# Nanobody substitutions against a DUF2442 domain-containing protein

The target was a DUF2442 domain-containing protein from Coriobacteriia.

Target sequence: MEFEYVPAVVQAVAGPNKTVFAYFSDGKITQIDIKPKISRGGVFAALEDDSFFANALTVLNGTVAWDVSGHFDPSNCIDVDPYVVYEAPIAADPLVDAAA

Starting nanobody, numbered sequentially rather than by an antibody scheme: QVQLVESGGGLVQAGDSLRLSCAASGRTFKINAMGWFRQAPGKERERVASIRWDDGDTDYADSVKGRFTISRDNAKRTLYLQMNTLKPEDTAVYYCAARIAGLGTYWGQGTQVTVSS

In silico complex, binder last:
Amino acid sequence: MEFEYVPAVVQAVAGPNKTVFAYFSDGKITQIDIKPKISRGGVFAALEDDSFFANALTVLNGTVAWDVSGHFDPSNCIDVDPYVVYEAPIAADPLVDAAA
Amino acid sequence: QVQLVESGGGLVQAGDSLRLSCAASGRTFKINAMGWFRQAPGKERERVASIRWDDGDTDYADSVKGRFTISRDNAKRTLYLQMNTLKPEDTAVYYCAARIAGLGTYWGQGTQVTVSS
Repeated sequence: MEFEYVPAVVQAVAGPNKTVFAYFSDGKITQIDIKPKISRGGVFAALEDDSFFANALTVLNGTVAWDVSGHFDPSNCIDVDPYVVYEAPIAADPLVDAAA
Repeated sequence: QVQLVESGGGLVQAGDSLRLSCAASGRTFKINAMGWFRQAPGKERERVASIRWDDGDTDYADSVKGRFTISRDNAKRTLYLQMNTLKPEDTAVYYCAARIAGLGTYWGQGTQVTVSS
């Protein structure tokens, strides 16, 4: 099924211990662990800062991203390959009580 | 749960002004940034203007610079877009977006702005 309907991330929520819950357009929710990327350094090293990890988290380029400028700028962000995010462990919706 | 509700859209003539509002409601949360986006039929959604919540720094799309002004009211948790000298090309559904600390980005339902020539 190779259609234009490839799932995109539509929402990202910070989880515990440097994880992110990603909500996909097909309804799948995954929880990706960012610690391995932080440990390898490079652009992801900035995510060691707990405030930046939580405050900059967004969706850009159809995937989990951190908005460096604060202006929703897809050309100035730290992002994760959406395939890697999609293949992360499936998770329950962390916002269930917020939806009541 | 965070809800964003836009208002102020409508049908106007070229050269008119409109002021959009977006009220954020829900439990206590920290807003990090807000912005206005728009989508015309058959086009991709584009950023119109954005504002960082902590220092008030703004950014605008080139197509609206000098005509549109984004502003905020921290106490009311409300975002505004003053749209002056409207053109038919500004016709679109306008969406409010908010980045909330730890919760990512929330979107409003959109408000229609139609500018007739």

All structures and outcomes described here were computed, and none was measured experimentally.

## S50Q+R99M

Under S50Q+R99M, predicted affinity fell sharply from the starting baseline. Binder S50, in CDR2, had hydrogen-bonded to target H71 and touched F72. Binder R99, in CDR3, had formed a salt bridge with target D67 while lying against A56, L57, T58 and F72. Methionine cannot supply that charge and glutamine needs more room than serine, so either could have hurt. The candidate had no reliable modelled placement.

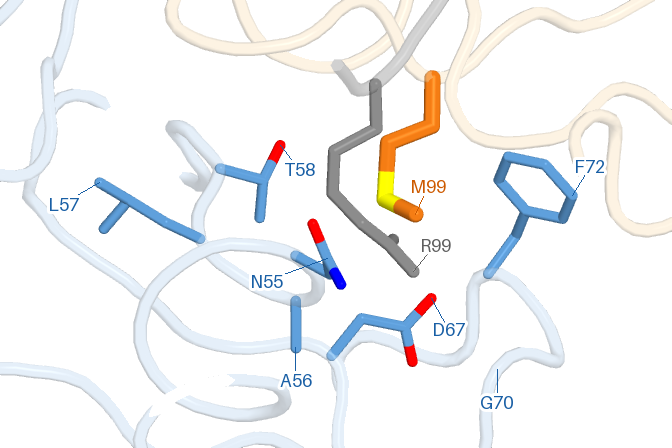
R99M beside target N55, T58, D67 and F72, with the old side chain gray, the new one orange and target residues blue. Here and below, any dashes link polar atoms that lie close in one sampled model; a bond that most other predictions lack is treated as absent in the text.

## R52I+T105S

R52I+T105S seemed not to matter for predicted binding, and the baseline stayed. In CDR2, isoleucine lost arginine's hydrogen bond to the target S69 backbone but still rested against G70 and H71. In CDR3, serine lost threonine's bond to target T58. New hydrogen bonds, from binder R99 to the target G70 backbone and binder Y106 to target Q11, may have compensated.

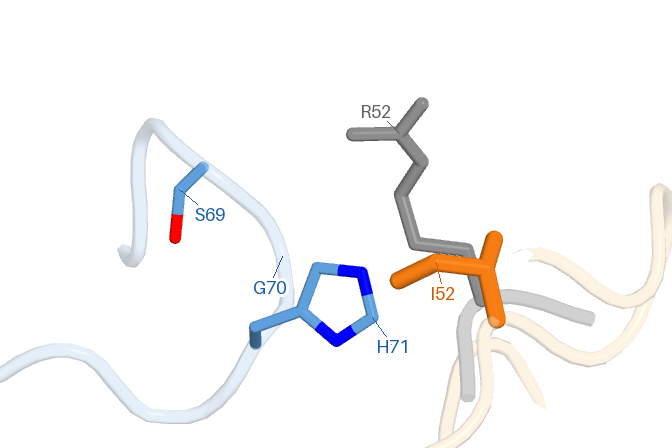
R52I beside target S69, G70 and H71.

## A33Y+R52T

Taken together, A33Y+R52T appeared to disfavor binding strongly in the model. Binder A33, in CDR1, had sat against target F72, where tyrosine may have been too bulky. Threonine also shortened the binder side chain that had reached target S69, G70 and H71. Without a dependable structure, the cause remained open.

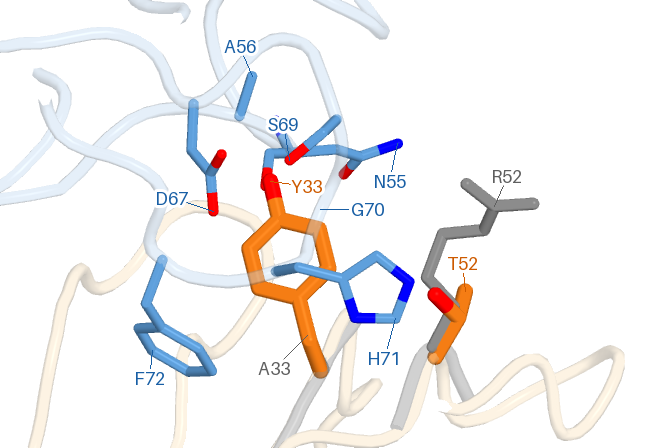
A33Y+R52T laid onto the baseline pose, near target S69, G70, H71 and F72.

## N32H+R52I

With N32H+R52I, predicted affinity rose greatly, and this candidate became the baseline. In CDR1, histidine stayed against target N55 but lost asparagine's bond to its backbone. Binder I52 again offered a nonpolar surface to target G70 and H71.

CDR3 contacts changed too. Binder A97 met target F72, binder L103 traded its bond to target Q11 for contact with V13, and binder R99 switched a hydrogen bond from target N55 to T58. Better nonpolar packing may explain the gain, although R52I had brought none when paired with T105S.

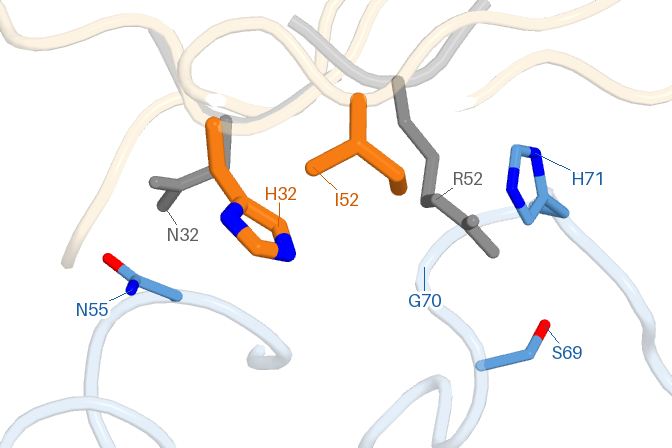
N32H+R52I beside target N55, S69, G70 and H71.

## H32A+D57L

H32A+D57L seemed to help predicted binding, and both substitutions entered the baseline. Alanine still touched target N55, so that contact needed no ring. In CDR2, leucine gave up aspartate's hydrogen bond to target H71 and only grazed it. Binder A101 gained contact with target A54, while binder R99 lost its bond to target T58. These exchanges did not clearly explain the improvement.

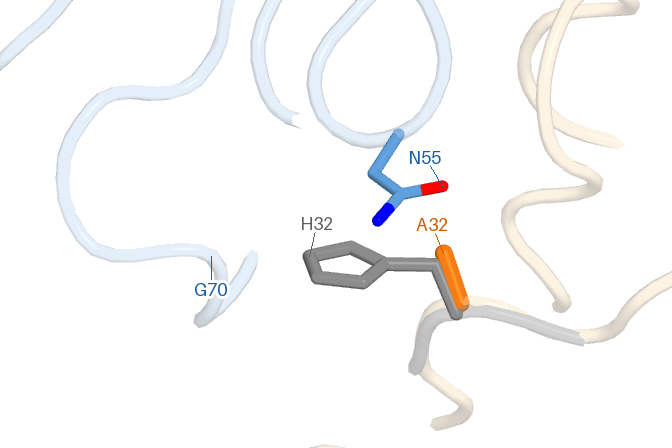
H32A beside target N55 and G70.

## G104Q+Y106H

As a pair, G104Q+Y106H appeared to weaken predicted binding severely. Binder G104, in CDR3, had lightly brushed target A12, L57 and T58. Glutamine added contact with target Q11 and V59 and a backbone bond with A12. Histidine lost tyrosine's faint contact with target Q11, and binder A97 left target F72. Glycine permits backbone angles that other residues resist, so the new contacts may have come with strain.

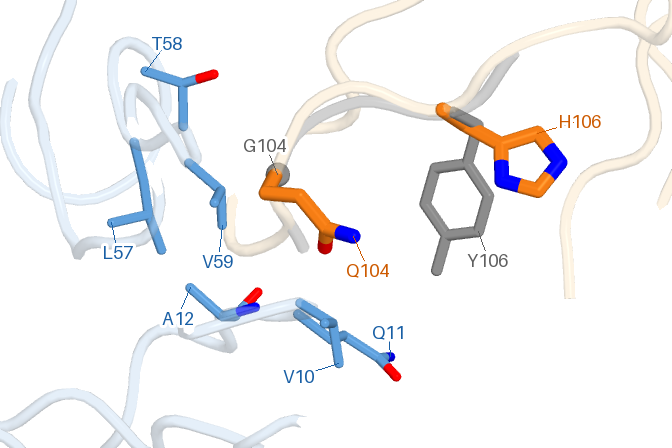
G104Q+Y106H near target Q11, A12, L57, T58 and V59.

## A101S+T105D

Under A101S+T105D, predicted affinity went up, and the baseline took both CDR3 substitutions. Binder A101 had simply rested against target A54 and N55, whereas serine's hydroxyl hydrogen-bonded to N55. Aspartate preserved threonine's bond to target T58, and binder R99 regained its own bond there. Small polar groups plausibly suited these polar partners, though neither substitution was tested alone.

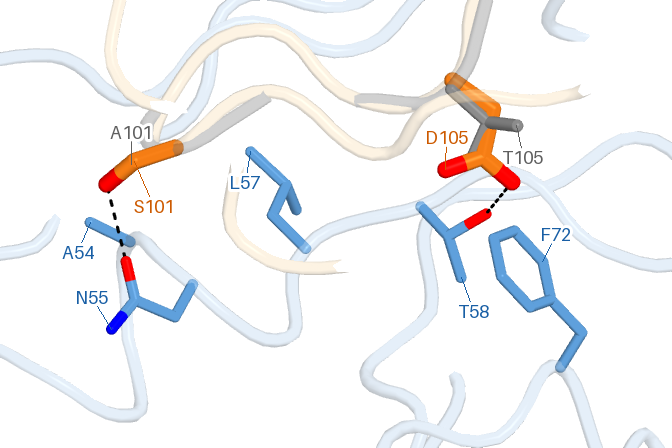
A101S+T105D beside target A54, N55 and T58.

## D59S+R99W

D59S+R99W seemed to hurt predicted binding badly, leaving no trustworthy model of the complex. Binder D59, in CDR2, had lain against target H71. Tryptophan replaced the flexible, charged binder R99 with a rigid, neutral ring system unable to form the salt bridge to target D67. That was the likelier cause, though D59S could have contributed.

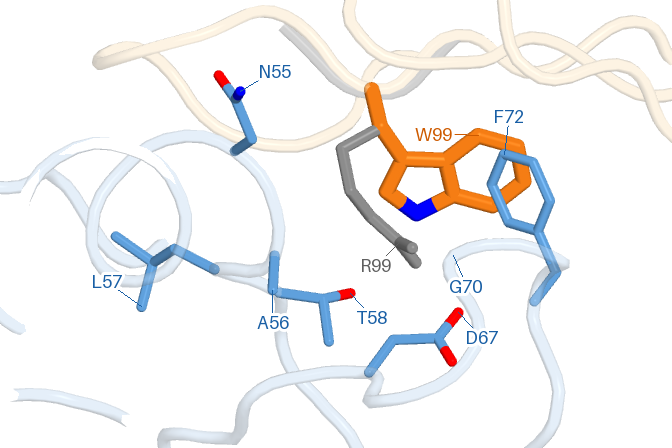
R99W laid onto the baseline pose, near target A56, T58, D67 and F72.

## L57F+G104R

In combination, L57F+G104R appeared strongly unfavorable for predicted binding. Phenylalanine, like leucine, only skimmed target H71. Arginine reached target Q11, but binder A97 lost contact with target F72 and binder L103 with target V13. As with glutamine, a side chain at binder position 104 may have disturbed the packing of CDR3.

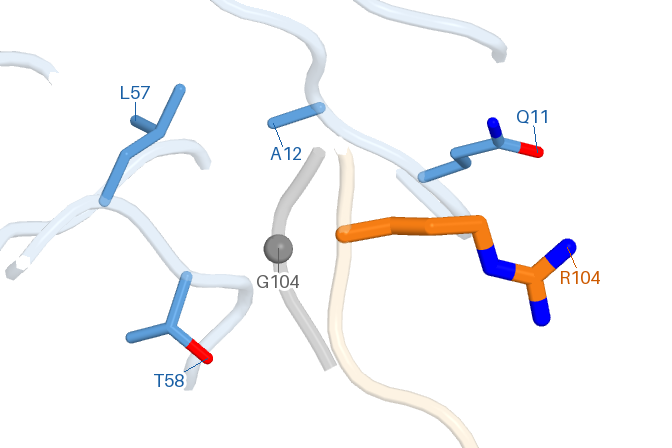
G104R near target Q11, A12, L57 and T58.

## I52V+G102I

With I52V+G102I, predicted affinity dropped steeply. Valine kept isoleucine's contacts with target G70 and H71. Binder G102, in CDR3, had hydrogen-bonded backbone to backbone with target A14 and A54, and isoleucine kept those bonds while adding contact with A14. The contacts did not explain the loss, but a branched side chain might have strained this closely held backbone.

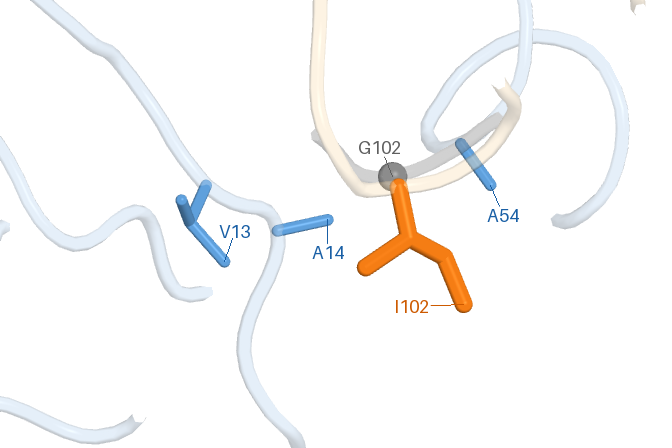
G102I beside target V13, A14 and A54.

## I52R+S101T

I52R+S101T seemed to hurt predicted binding. The restored arginine bonded to the target S69 backbone but lost contact with H71, while threonine bonded to the backbone of target N55. The nanobody settled in a different position: its K30 reached target N55, its A32 left that residue, and its R99 lost contact with target A56 and the bond to T58. The new contacts apparently did not repay those lost.

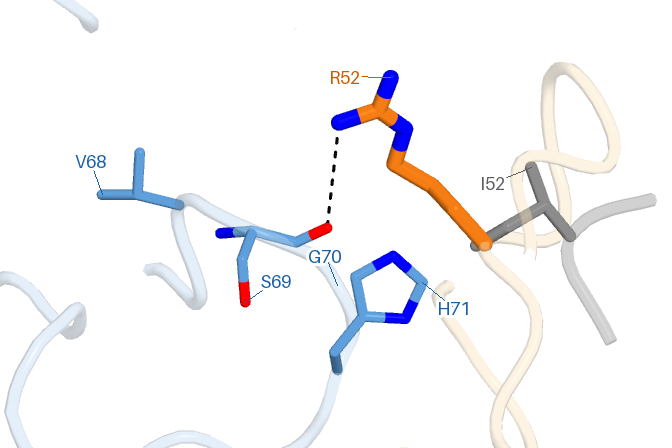
I52R beside target S69, G70 and H71.

## I51T+G102I

Taken together, I51T+G102I appeared to disfavor binding heavily in the model. Binder position 51, in CDR2, hardly met target H71 with either side chain. Binder I102 again kept the backbone bonds to target A14 and A54 and leaned against A14. A large loss with a different partner strengthened the suspicion against G102I, without isolating it.

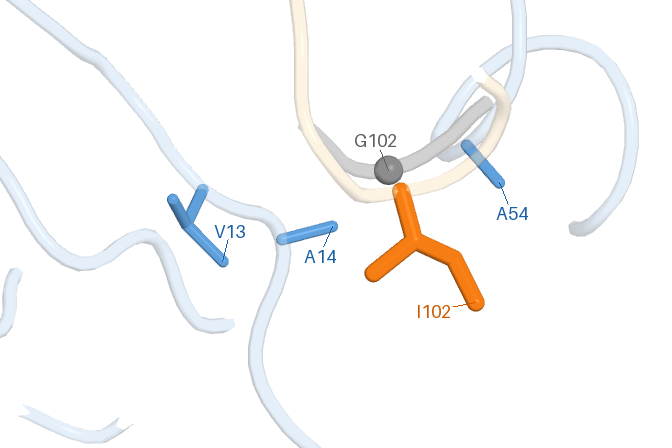
G102I near target V13, A14 and A54.

## S101T+D105P

Under S101T+D105P, predicted affinity fell a long way. Threonine kept a hydrogen bond to target N55 and touched A54. Proline, which has no polar side-chain group, exchanged the bond to target T58 for contact with V59. Binder R99 also left its T58 bond for the target N55 and G70 backbones, and binder A32 and A97 lost their contacts. Losing the bonds to target T58 may have unsettled CDR3.

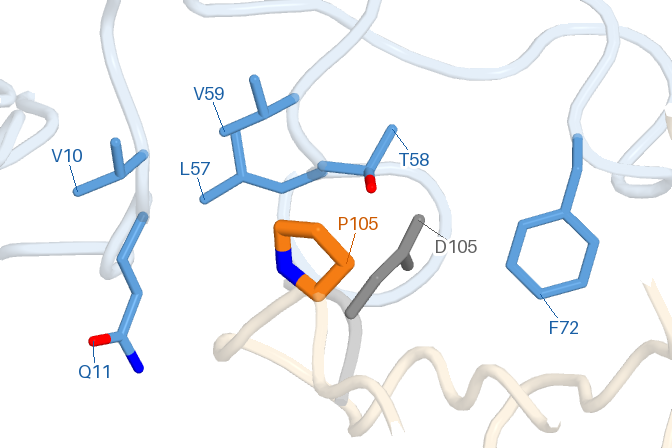
D105P near target T58, V59 and F72.

## G35S+G102S

G35S+G102S seemed to make little difference to predicted binding, so the baseline was kept. In CDR1, serine touched target F72 more fully than glycine had, but binder S50 and A97 lost contact with that ring. Binder S102 preserved the backbone bonds to target A14 and A54. Glycine was therefore not indispensable there, at least in this pairing.

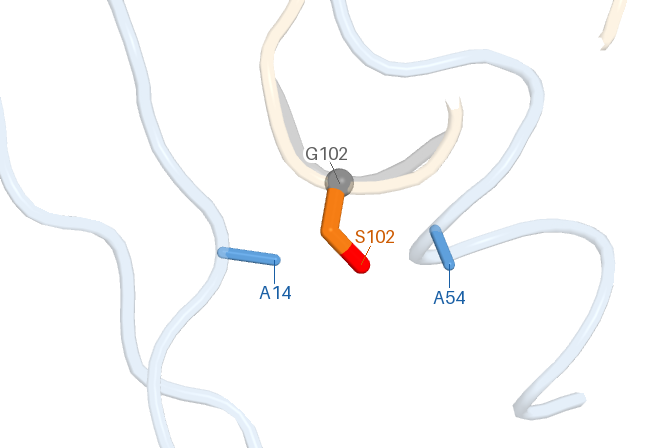
G102S beside target A14 and A54.

## I52R+L57F

As a pair, I52R+L57F appeared to reduce predicted binding greatly. Arginine again gained the target S69 backbone bond at the expense of contact with H71, and phenylalanine added nothing to leucine's glancing contact with H71. Both returns to arginine had now lost ground, suggesting that covering the target histidine mattered more than reaching S69, although each came with another substitution.

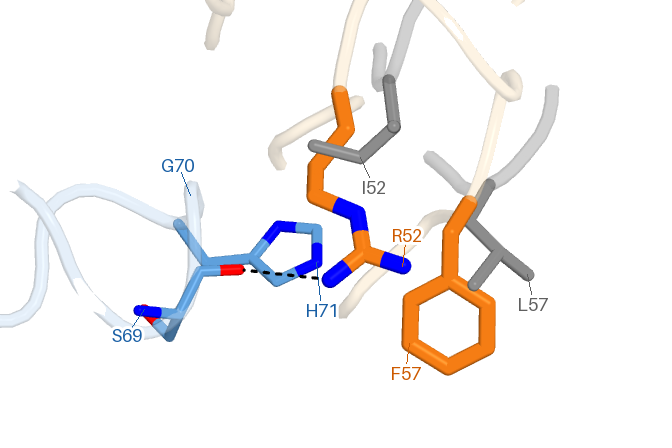
I52R+L57F near target S69, G70 and H71.

## R99F+G104I

With R99F+G104I, predicted affinity declined sharply, and the model could not place the nanobody with confidence. Phenylalanine could provide neither the salt bridge to target D67 nor the hydrogen bond to T58. Isoleucine added bulk where glycine had skirted target A12, L57 and T58. Both positions had featured in earlier large losses, so either could have been responsible.

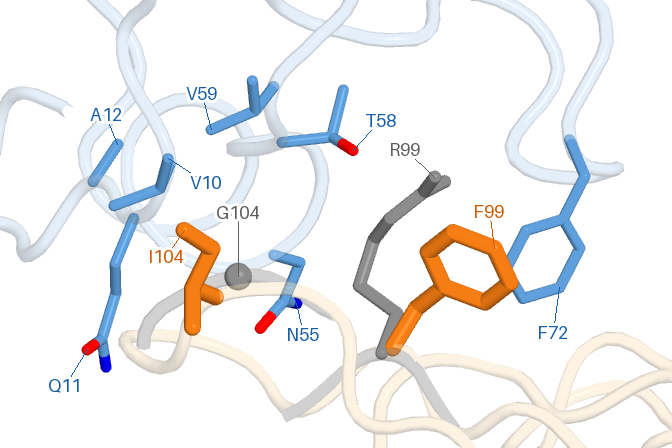
R99F+G104I laid onto the baseline pose, near target Q11, A12, T58 and F72.

## I51P+G102A

I51P+G102A seemed very harmful to predicted binding. The nanobody moved: its P51 met target G70, and its A102 bonded to the backbone of target A12 instead of A14 and A54. Binder A33 lost target F72, while binder R47 lost its bond to the target H71 backbone. Since serine had been tolerated at binder position 102, proline distorting CDR2 was a more plausible cause than alanine's size.

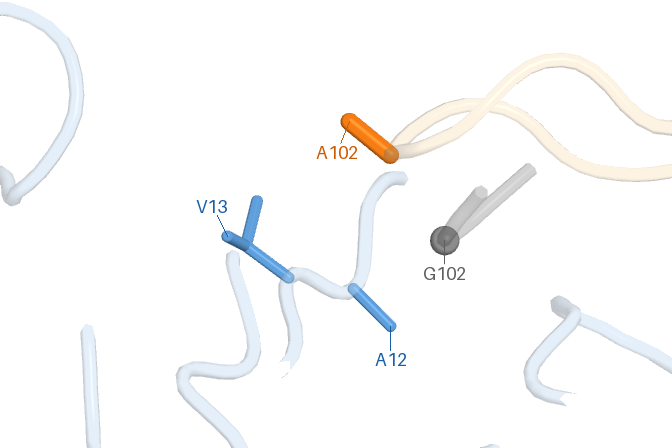
G102A near target A12 and V13, with the old binder laid onto the new pose.

## D59Y+D105K

Taken together, D59Y+D105K appeared to disfavor predicted binding. Tyrosine remained against target H71. Lysine lost aspartate's bond to target T58, forming others with Q11 and the V59 backbone and touching F72. As with D105P, binder R99 swapped its T58 bond for bonds to the target N55 and G70 backbones. A long, positive side chain may have suited this spot less well than a short hydrogen-bond acceptor.

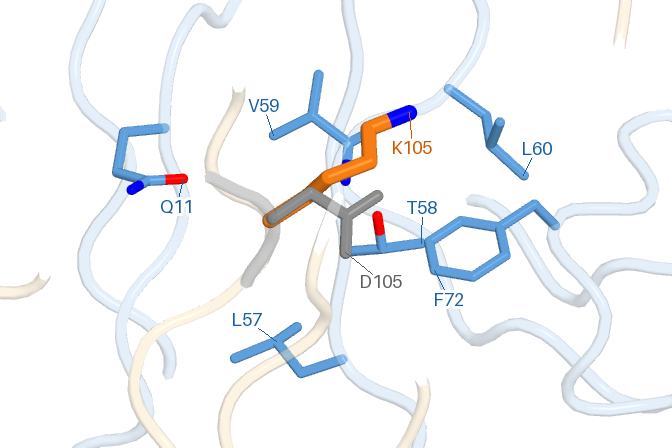
D105K near target Q11, T58, V59 and F72.

## R27G+A33P

Under R27G+A33P, predicted affinity went down markedly. Binder position 27, in CDR1, made no consistent contact with the target before or after. Proline retained alanine's contact with target F72 and added G70. The contacts did not account for the loss, though a flexible glycine and a rigid proline could each have altered the loop's shape.

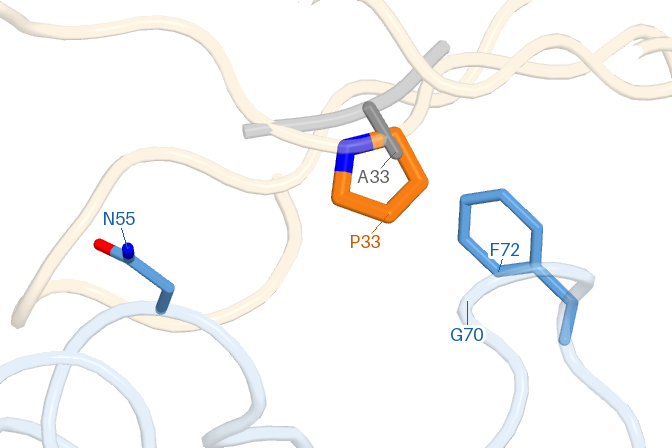
A33P near target N55, G70 and F72.

## What this target wants from a binder

The best design carried N32A+R52I+D57L+A101S+T105D. It had a confidently modelled interface and was predicted to bind far better than the starting nanobody.

Final sequence: QVQLVESGGGLVQAGDSLRLSCAASGRTFKIAAMGWFRQAPGKERERVASIIWDDGLTDYADSVKGRFTISRDNAKRTLYLQMNTLKPEDTAVYYCAARISGLGDYWGQGTQVTVSS

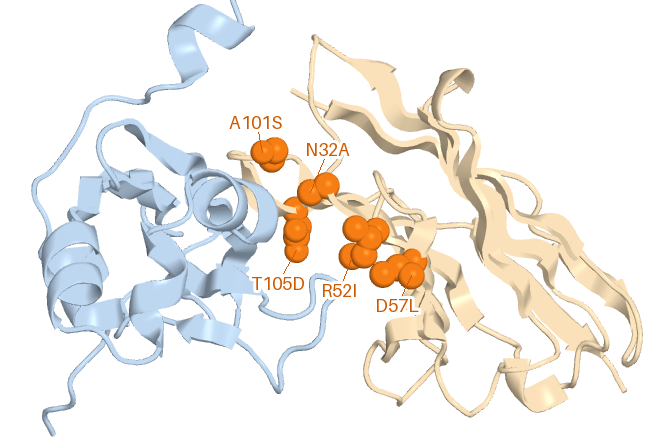
The final complex, with the target pale blue, the binder pale orange and side chains that differ from the start as orange spheres.

The predictions favored arginine at binder position 99, pairing with target D67 and bonding to T58. Every candidate that replaced it lost a reliable placement, though each carried a second substitution.

Around target H71 and F72, they favored close packing: small binder residues at 33, 50 and 97, framework F37 and R47, D59 against the histidine, and nonpolar I52 over target G70 and H71. Binder S50 and R47 also supplied hydrogen bonds to target H71. Leucine at binder position 57 was retained, but made little contact.

Along the rest of the interface, the predictions favored binder A32 and S101 at target N55, binder L103 against target V13, and a short polar residue such as D105 at target T58. Binder position 102 did best as glycine or serine, with its backbone bonded to target A14 and A54, and position 104 as glycine.

The substitutions to avoid, judging from paired changes, were bulky residues at binder positions 33, 102 and 104, proline at 33, 51 and 105, lysine at 105, and, less certainly, arginine at 52, phenylalanine at 57 and threonine at 101. New contacts often accompanied weaker predicted binding, so preserving the existing fit appeared to matter more than adding to it.